# Editing an antibody Fv against a BlaI/MecI/CopY family regulator

The target is a BlaI/MecI/CopY family transcriptional regulator from the PVC group.

Target sequence: MDRCEPDKLSRRERQIMDLLFENKELSALDVQERMEDAPGYSAVRTMLRLLEEKGHVTHRTSGRKYLYTPVQSRRSASRGAMRRLLNTFFDNSAEQAIASLLDISSGKLNPEEYGRLSALIEKAKRR

Starting Fv, numbered sequentially along each chain: VH: EVQLLESGGGLVQPGGSLRLSCAASGITLSSNGWMYWVRQAPGKGLEWIGSIELGDDPETYYADSAKGRFTISRDNSKNTLYLQMNSLRAEDTAVYYCARTTKRTRYHMALWGQGTLVTVSS VL: DIQMTQSPSSLSASVGDRVTITCQASESVESILFAWYQQKPGKAPKLLIYRASRLQSGVPSRFSGSGSGTDFTLTISSLQPEDFATYYCQQNFFGDEVYATFGGGTKVEIK

This is the structural model for those sequences.
């Protein structure tokens, strides 16, 4: 029981989970306001309740509204997301994914950041 | 060009029923958004009666004064919103407005009908 | 439910005056769910300000809204003859329940 079995999440459900991982906790209105091309308020409430029934989110009551949080830790979820990203877009190639990240970051990293990235690569080689 | 037109008001006895209509033109009721019923008793302020969030699976909400007596519904084929009022009381005497959001105003009553008068009297 | 108290309930002013109307909520209100409306006798209300401070299309720039939390203000910088009307504040609440509440109104009359 220590591991939430991932159900296949819809695109909208994944958007909601990403928002919850980015933020400490959100109300249904907070989620709606942050979603790209957001569905209606009632639809967002329904999706949050379904995600809770599936074991992906929990809530607490604050005053007269619910504040939702993910059940899965951010670290565990980020590993899964990275694995899916590699599989979907980069042929499970860390090199291709890293190249893409560096291209997106072109001109935005300072020498200290490059140094830290190089150190991470060197550390990974020794493992 | 966008219009809301209420109809169905009139004189009704206490305990009676009445169905108000809000016909929309220039905008569809099948699209997302909110619609509202708001009433105003003679010489009084505005009172929210209920809301509906439009879309494929609409959800309705009611003021305490309306719960159990009034029902909001939508007919997409006629592009019309309804307010079914049952068990009417003298204090339900008011002008009834329907109102709607736009994409820009999302939550607020940007579009209003001209209102229809409901009189509940013996 | 959240109660909305407008002050004053009525006022008299001259053309050209600066007019300020306040609305106080009994609990904190989401600014994005707060609005101001104008109503002239025999007419439907008209939206003036939405999201507490955004001017509705077609509304003159002499109207402005400000505030957050429990305290909101509608200001008319230079009153015009067509501005004599009743003004209402309104909030939506989205939580365990969904509802809306109007203030009691402020009647602006000619002095």
């Amino acid at each position: 029981m220590d591991r939430c079995e991932p159900d296949k999440l819809s695109r909208r459900e994944r958007q909601i989970m990403d928002l919850l991982f980015e933020n400490k906790e959100l109300s249904a209105l907070d989620v709606q306001e942050r979603m790209e091309d957001a569905p209606g308020y009632s639809a967002v409430r329904t999706m949050l309740r379904l995600l809770e029934e599936k074991g992906h989110v929990t809530h607490r009551t604050s005053g007269r509204k619910y504040l939702y949080t993910p059940v899965q830790s951010r670290r565990s979820a980020s590993r899964g997301a990275m694995r899916r990203l590699l599989n979907t877009f980069f042929d499970n190639s860390a090199e291709q994914a890293i190249a893409s990240l560096l291209d997106i970051s072109s001109g935005k990293l300072n020498p200290e950041e490059y140094g830290r990235l190089s150190a991470l690569i060197e550390k990974a080689k020794r493992r | 060009e966008v219009q809301l037109l209420e109809s169905g008001g009139g004189l009704v006895q206490p305990g009676g029923s009445l169905r108000l209509s809000c016909a929309a033109s220039g905008i569809t009721l099948s699209s997302n958004g909110w619609m509202y019923w708001v009433r105003q008793a003679p010489g009084k302020g505005l009172e929210w009666i209920g809301s509906i969030e439009l879309g494929d699976d609409p959800e309705t909400y009611y003021a305490d004064s309306a719960k159990g007596r009034f029902t909001i519904s939508r007919d997409n084929s006629k592009n019309t919103l309804y307010l079914q009022m049952n068990s009417l009381r003298a204090e339900d005497t008011a002008v009834y407005y329907c109102a709607r959001t736009t994409k820009r105003t999302r939550y607020h009553m940007a579009l209003w009908g001209q209102g229809t008068l409901v009189t509940v009297s013996s | 439910d959240i109660q909305m108290t407008q002050s004053p309930s009525s006022l008299s002013a001259s053309v050209g005056d600066r007019v300020t109307i306040t609305c106080q909520a009994s609990e904190s209100v989401e600014s994005i769910l707060f609005a101001w409306y104008q109503q002239k006798p025999g007419k439907a209300p008209k939206l003036l300000i939405y999201r507490a401070s955004r001017l509705q299309s077609g509304v003159p720039s002499r109207f402005s809204g400000s505030g957050s939390g429990t305290d909101f203000t509608l200001t008319i910088s230079s009153l015009q003859p067509e501005d004599f009307a009743t003004y209402y504040c309104q909030q939506n609440f989205f939580g365990d329940e969904v509802y809306a509440t109007f203030g009691g109104g402020t009647k602006v009359e000619i002095k």

All structures and binding outcomes here are computed predictions, with no affinity measurements behind them.

Mutant 1 combines heavy Y107I with light G95Q+Y99S. Heavy Tyr107 in CDR-H3 lies against target Leu29 and Glu33 and hydrogen-bonds to Gln32 and Glu33, while light Gly95 and Tyr99 in CDR-L3 only graze the target. The mutant ranks far below the starting design, which remains the parent. No reliable pose emerges. Isoleucine cannot make tyrosine's side-chain hydrogen bonds, but any of the edits could be responsible.

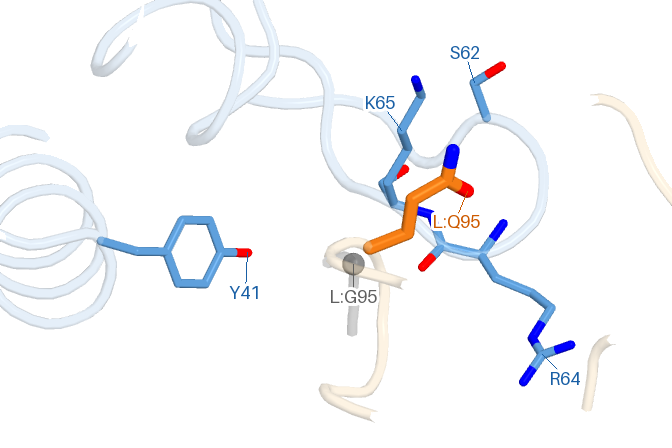
Light G95Q, overlaid on the parent's pose near target Tyr41, Arg64 and Lys65, with the old residue gray, the new one orange and the target blue. The close-ups each come from a single predicted structure, whose polar contacts are dashed; only those that persist from model to model count as bonds in the text.

Mutant 2 is light R51W+G95Y. Light Arg51 in CDR-L2 forms a salt bridge with target Glu33, and light Gly95 skims Tyr41, Arg45, Arg64 and Lys65. The modelled interface deteriorates, so both edits are dropped. Light Trp51 finds no steady partner, while light Tyr95 rests on target Arg64 and Lys65. Heavy Tyr107 and light Ile32 lose packing on the target's Leu29–Glu33 helix, suggesting that the added bulk shifts the fit.

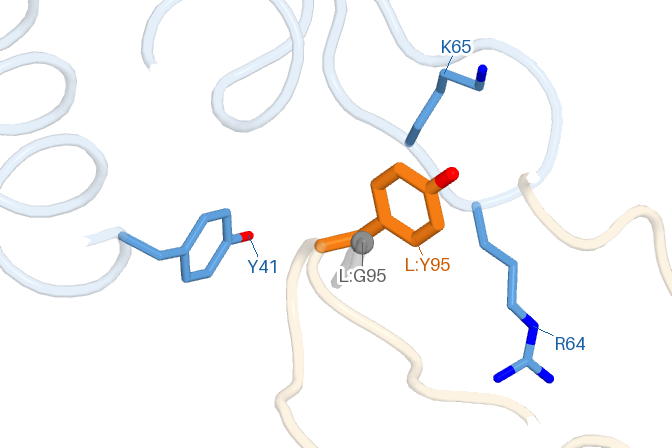
Light G95Y beside target Tyr41, Arg64 and Lys65.

Mutant 3 joins heavy E53S to light D96Y+V98W. Heavy Glu53 in CDR-H2 hydrogen-bonds to the backbone of target Tyr41 and Ser42 and to the Ser42 side chain. Light Asp96 pairs backbones with target Arg64 and touches Tyr66, and light Val98 brushes Tyr41 and Arg45. The combination is predicted to be severely damaging and is discarded. With no dependable pose, the cause is uncertain: serine may be too short for the hydrogen bonds, or the rings may crowd CDR-L3.

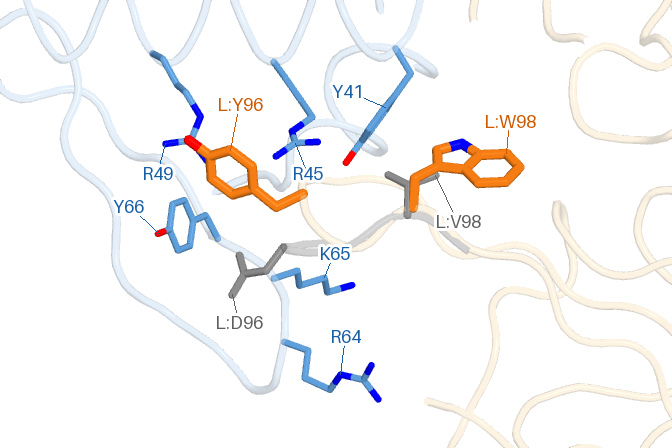
Light D96Y+V98W, overlaid on the parent's pose near target Tyr41, Arg45, Arg64 and Tyr66.

Mutant 4 pairs heavy E59Y with light G95E. Heavy Glu59 in CDR-H2 just reaches target Ser42, and light Gly95 has only its glancing contacts. The edits are predicted to be tolerated, without gain, and the parent stays. Heavy Tyr59 packs on target Ser42, while light Glu95 touches Lys65 and makes a backbone hydrogen bond to Arg45. Light position 95 can apparently hold a side chain, perhaps helped by an acid suiting its basic surroundings.

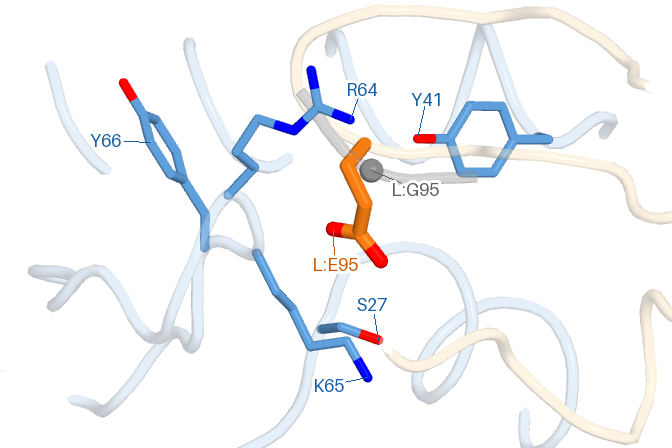
Light G95E near target Tyr41, Arg64 and Lys65.

Mutant 5 carries heavy Y107R and light R51E+D96E. Heavy Tyr107 and light Arg51 both engage target Glu33, and light Asp96 lies against Arg64 and Tyr66. The modelled interface improves, making this the new parent. Heavy Arg107 forms a salt bridge with target Glu33 and keeps the Gln32 hydrogen bond, while light Glu51 has no steady contact. Light Glu96, one carbon longer than aspartate, adds a salt bridge to target Arg45. The new charge pairs plausibly outweigh the lost one, though no edit is isolated.

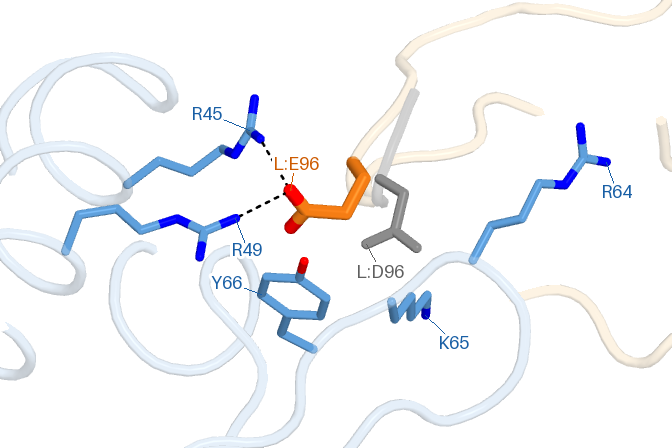
Light D96E among target Arg45, Arg64 and Tyr66.

Mutant 6 combines heavy R106K with light E30K. Heavy Arg106 in CDR-H3 pairs with target Glu33, and light Glu30 in CDR-L1 with target Lys65. It ranks level with the parent and is not kept. Heavy Lys106 scarcely reaches Glu33, while light Lys30 touches target Leu29 and pairs with Asp30. With both an acid and a base nearby, light position 30 seems able to use either charge.

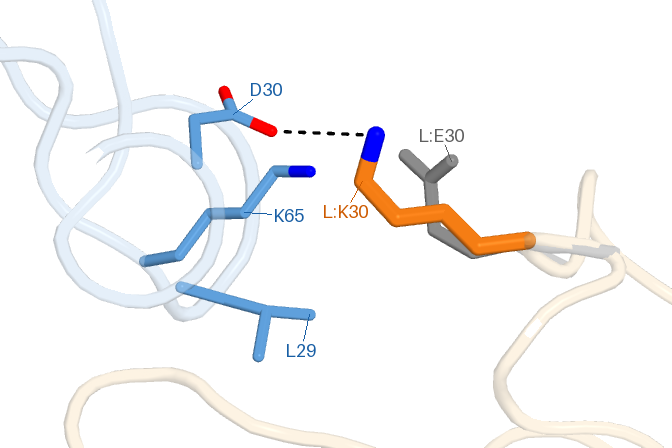
Light E30K with target Leu29, Asp30 and Lys65.

Mutant 7 is heavy D57N with light S31D+F93V+Y99L. Heavy Asp57 and light Ser31 have no steady target contact. Light Phe93 packs on target Arg64 and Lys65, and light Tyr99 hydrogen-bonds to Arg64. The modelled interaction gets stronger, and all four edits carry forward. Light Val93 still touches Arg64, light Leu99 grazes it, and the other two new residues stay clear. Target Arg64 trades light Asp1 for Glu27 as its salt-bridge partner and gains packing from light Ile2, so the smaller side chains may let it settle better.

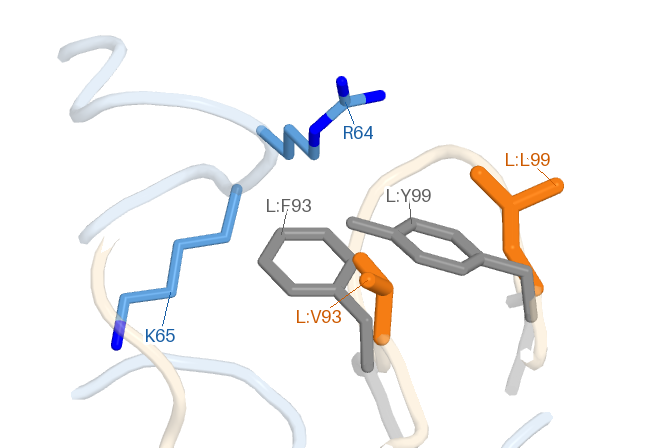
Light F93V+Y99L beside target Arg64 and Lys65.

Mutant 8 pairs heavy E53T with light F94R. Heavy Glu53 holds the target's Gly40–Ser42 stretch, and light Phe94 in CDR-L3 packs on target Leu29 and Tyr41. It ranks much lower, leaving the parent in place. The model finds no trustworthy pose. As in mutant 3, heavy position 53 is shortened, but putting a charge against a hydrophobic patch could be just as costly.

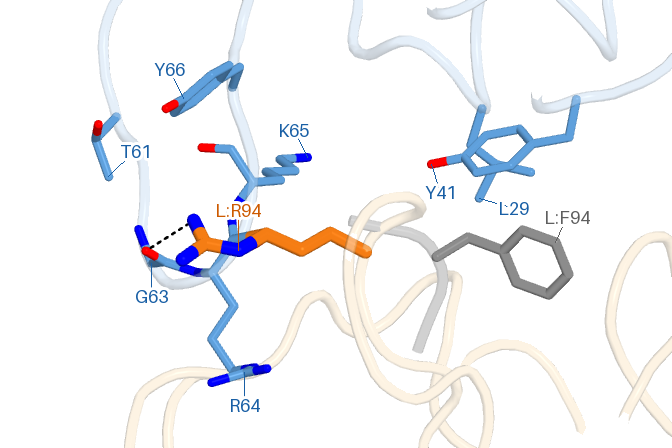
Light F94R near target Leu29, Tyr41 and Arg64.

Mutant 9 applies heavy R106K and light E30K to the current parent, where the original residues still pair with target Glu33 and Lys65. The predicted ranking is essentially unchanged, and neither edit is adopted. Heavy Lys106 keeps the Glu33 salt bridge this time, and light Lys30 again pairs with target Asp30. Light Val93 and Phe94 each lose a contact, at no evident net cost.

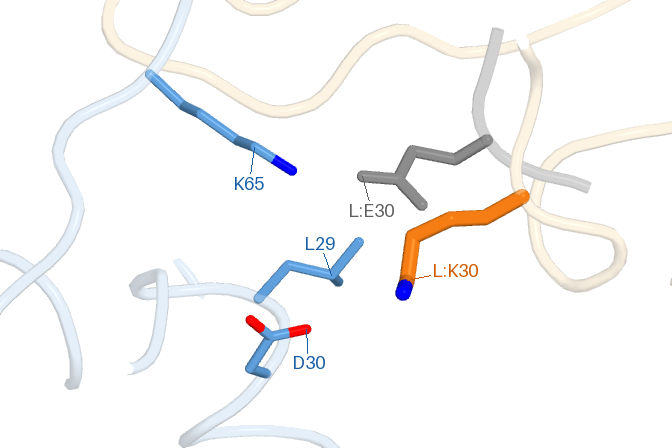
Light E30K alongside target Leu29, Asp30 and Lys65.

Mutant 10 combines heavy R107Y with light F94Y+E96D+L99Y. Heavy Arg107 and light Glu96 form salt bridges with target Glu33 and Arg45, respectively. Light Phe94 rests on target Leu29 and Tyr41, and light Leu99 skims Arg64. The modelled interface deteriorates sharply, and the parent stands. Light Tyr94 and Tyr99 make much the same contacts as their predecessors, but both salt bridges disappear. That loss is a likely cause, consistent with mutant 5.

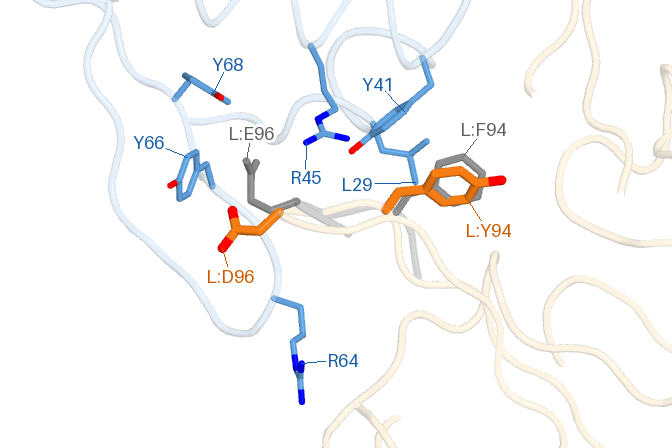
Light E96D+F94Y with target Leu29, Tyr41, Arg45 and Tyr66.

Mutant 11 joins heavy R106K to light N92L. Heavy Arg106 pairs with target Glu33, while light Asn92 in CDR-L3 has no steady target contact. The pair is predicted to be advantageous and becomes the parent. Heavy Lys106 retains the salt bridge and light Leu92 stays off the target, so the contacts do not explain the gain. An effect of leucine on loop shape is possible but untested.

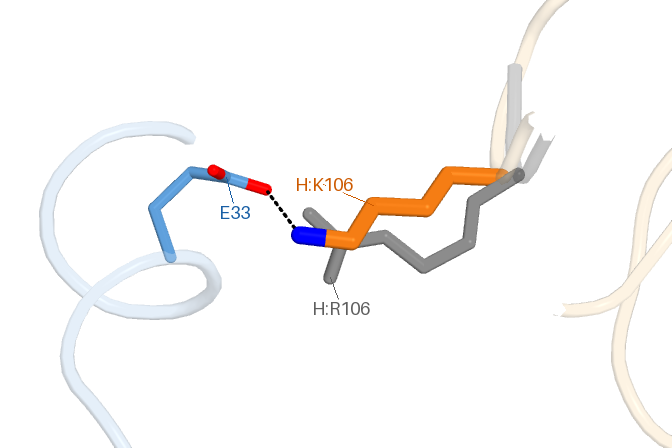
Heavy R106K facing target Glu33.

Mutant 12 carries heavy E59T+R107K and light L33M+F94L. Heavy Glu59 touches target Ser42, and heavy Arg107 engages Leu29 and Glu33. Light Leu33 and Phe94 both pack on target Leu29, with Phe94 also on Tyr41. The modelled interaction gets weaker, so the edits are set aside. Heavy Thr59, heavy Lys107 and light Met33 preserve most contacts, but light Leu94 no longer reaches Leu29 and light Val98 leaves Tyr41. Thinner hydrophobic packing may explain the drop.

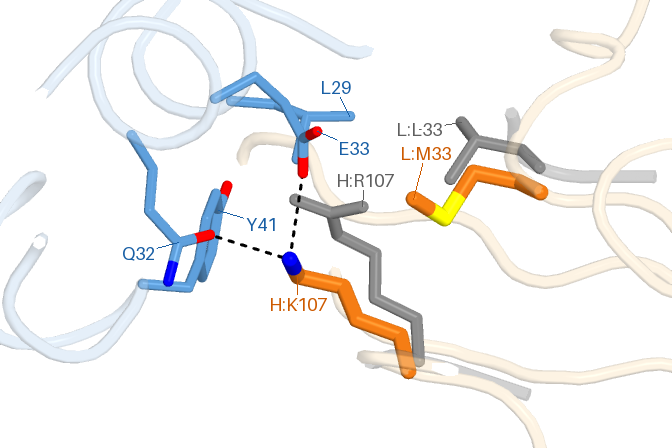
Heavy R107K and light L33M near target Leu29, Gln32 and Glu33.

Mutant 13 is heavy G55S with light E30K+E51K. Heavy Gly55 and light Glu51 lack steady target contacts, while light Glu30 pairs with target Lys65 but sits near the like-charged Asp30. The ranking holds steady, and so does the parent. Heavy Ser55 and light Lys51 remain uninvolved. Light Lys30 pairs with target Asp30, and light Glu27 loses its Arg64 salt bridge, so gains and losses may cancel.

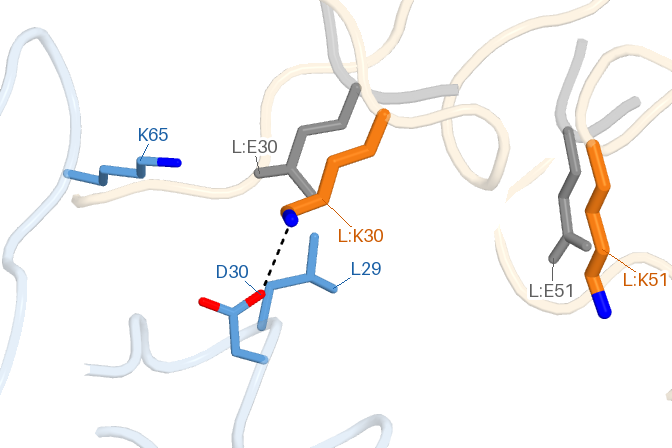
Light E30K+E51K, with target Leu29, Asp30 and Lys65.

Mutant 14 combines heavy N57H with light E30Y+I32N+F94Y. Heavy Asn57 grazes target Ser42, and light Glu30 pairs with Lys65. Light Ile32 packs on target Leu29 and Glu33, and light Phe94 on Leu29 and Tyr41. The mutant ranks lower and is not kept. Heavy His57 touches Ser42, light Tyr30 lies on Arg64 and Lys65, and light Tyr94 keeps phenylalanine's contacts. However, light Asn32 loses its hold, light Leu33 leaves Leu29, and light Asp31 nears target Asp30. Poorer cover of the helix and charge repulsion may both contribute.

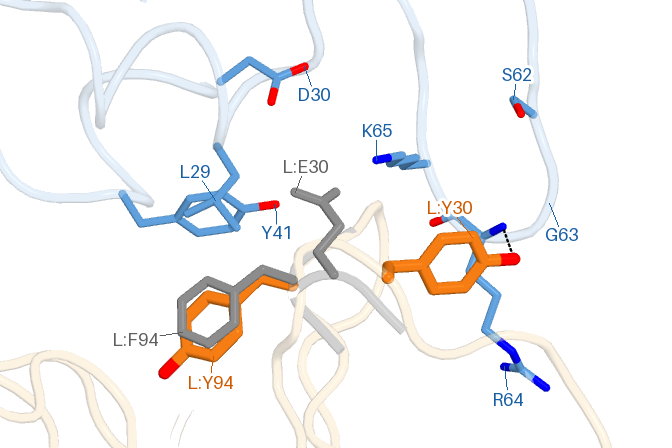
Light E30Y+F94Y near target Leu29, Tyr41, Arg64 and Lys65.

The best design overall is mutant 11, carrying heavy D57N+R106K+Y107R and light S31D+R51E+N92L+F93V+D96E+Y99L. It ranks far higher than the start, and its interface is predicted with moderate confidence.

Final sequence: VH: EVQLLESGGGLVQPGGSLRLSCAASGITLSSNGWMYWVRQAPGKGLEWIGSIELGDNPETYYADSAKGRFTISRDNSKNTLYLQMNSLRAEDTAVYYCARTTKRTKRHMALWGQGTLVTVSS VL: DIQMTQSPSSLSASVGDRVTITCQASESVEDILFAWYQQKPGKAPKLLIYEASRLQSGVPSRFSGSGSGTDFTLTISSLQPEDFATYYCQQLVFGEEVLATFGGGTKVEIK

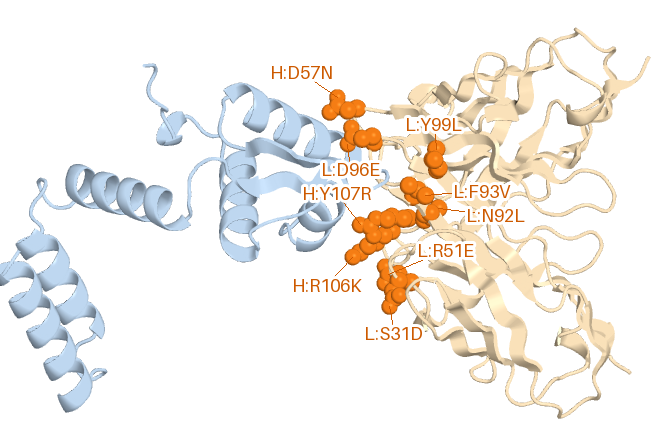
The final complex, with the target pale blue, the binder pale orange and side chains that differ from the start as orange spheres.

The predictions favor a hydrophobic core flanked by matched charges. Target Leu29 and Tyr41 suit nonpolar packing from light Ile32, Leu33, Phe94 and Val98 and heavy Trp34. Target Glu33 takes bases at heavy positions 106 and 107, with arginine preferred at 107. On the basic side, light Glu96 reaches target Arg45 where aspartate falls short, and light Glu27 pairs with Arg64, beside compact residues at light 93 and 99. Heavy Glu53 supplies the hydrogen bonds to target Tyr41 and Ser42, while light position 30 accepts either charge.

The predictions disfavor designs that shorten heavy Glu53, replace light Phe94, make light position 32 polar or put large rings at light 95, 96 or 98. Each of these changes comes with other edits, so its individual cost remains an inference.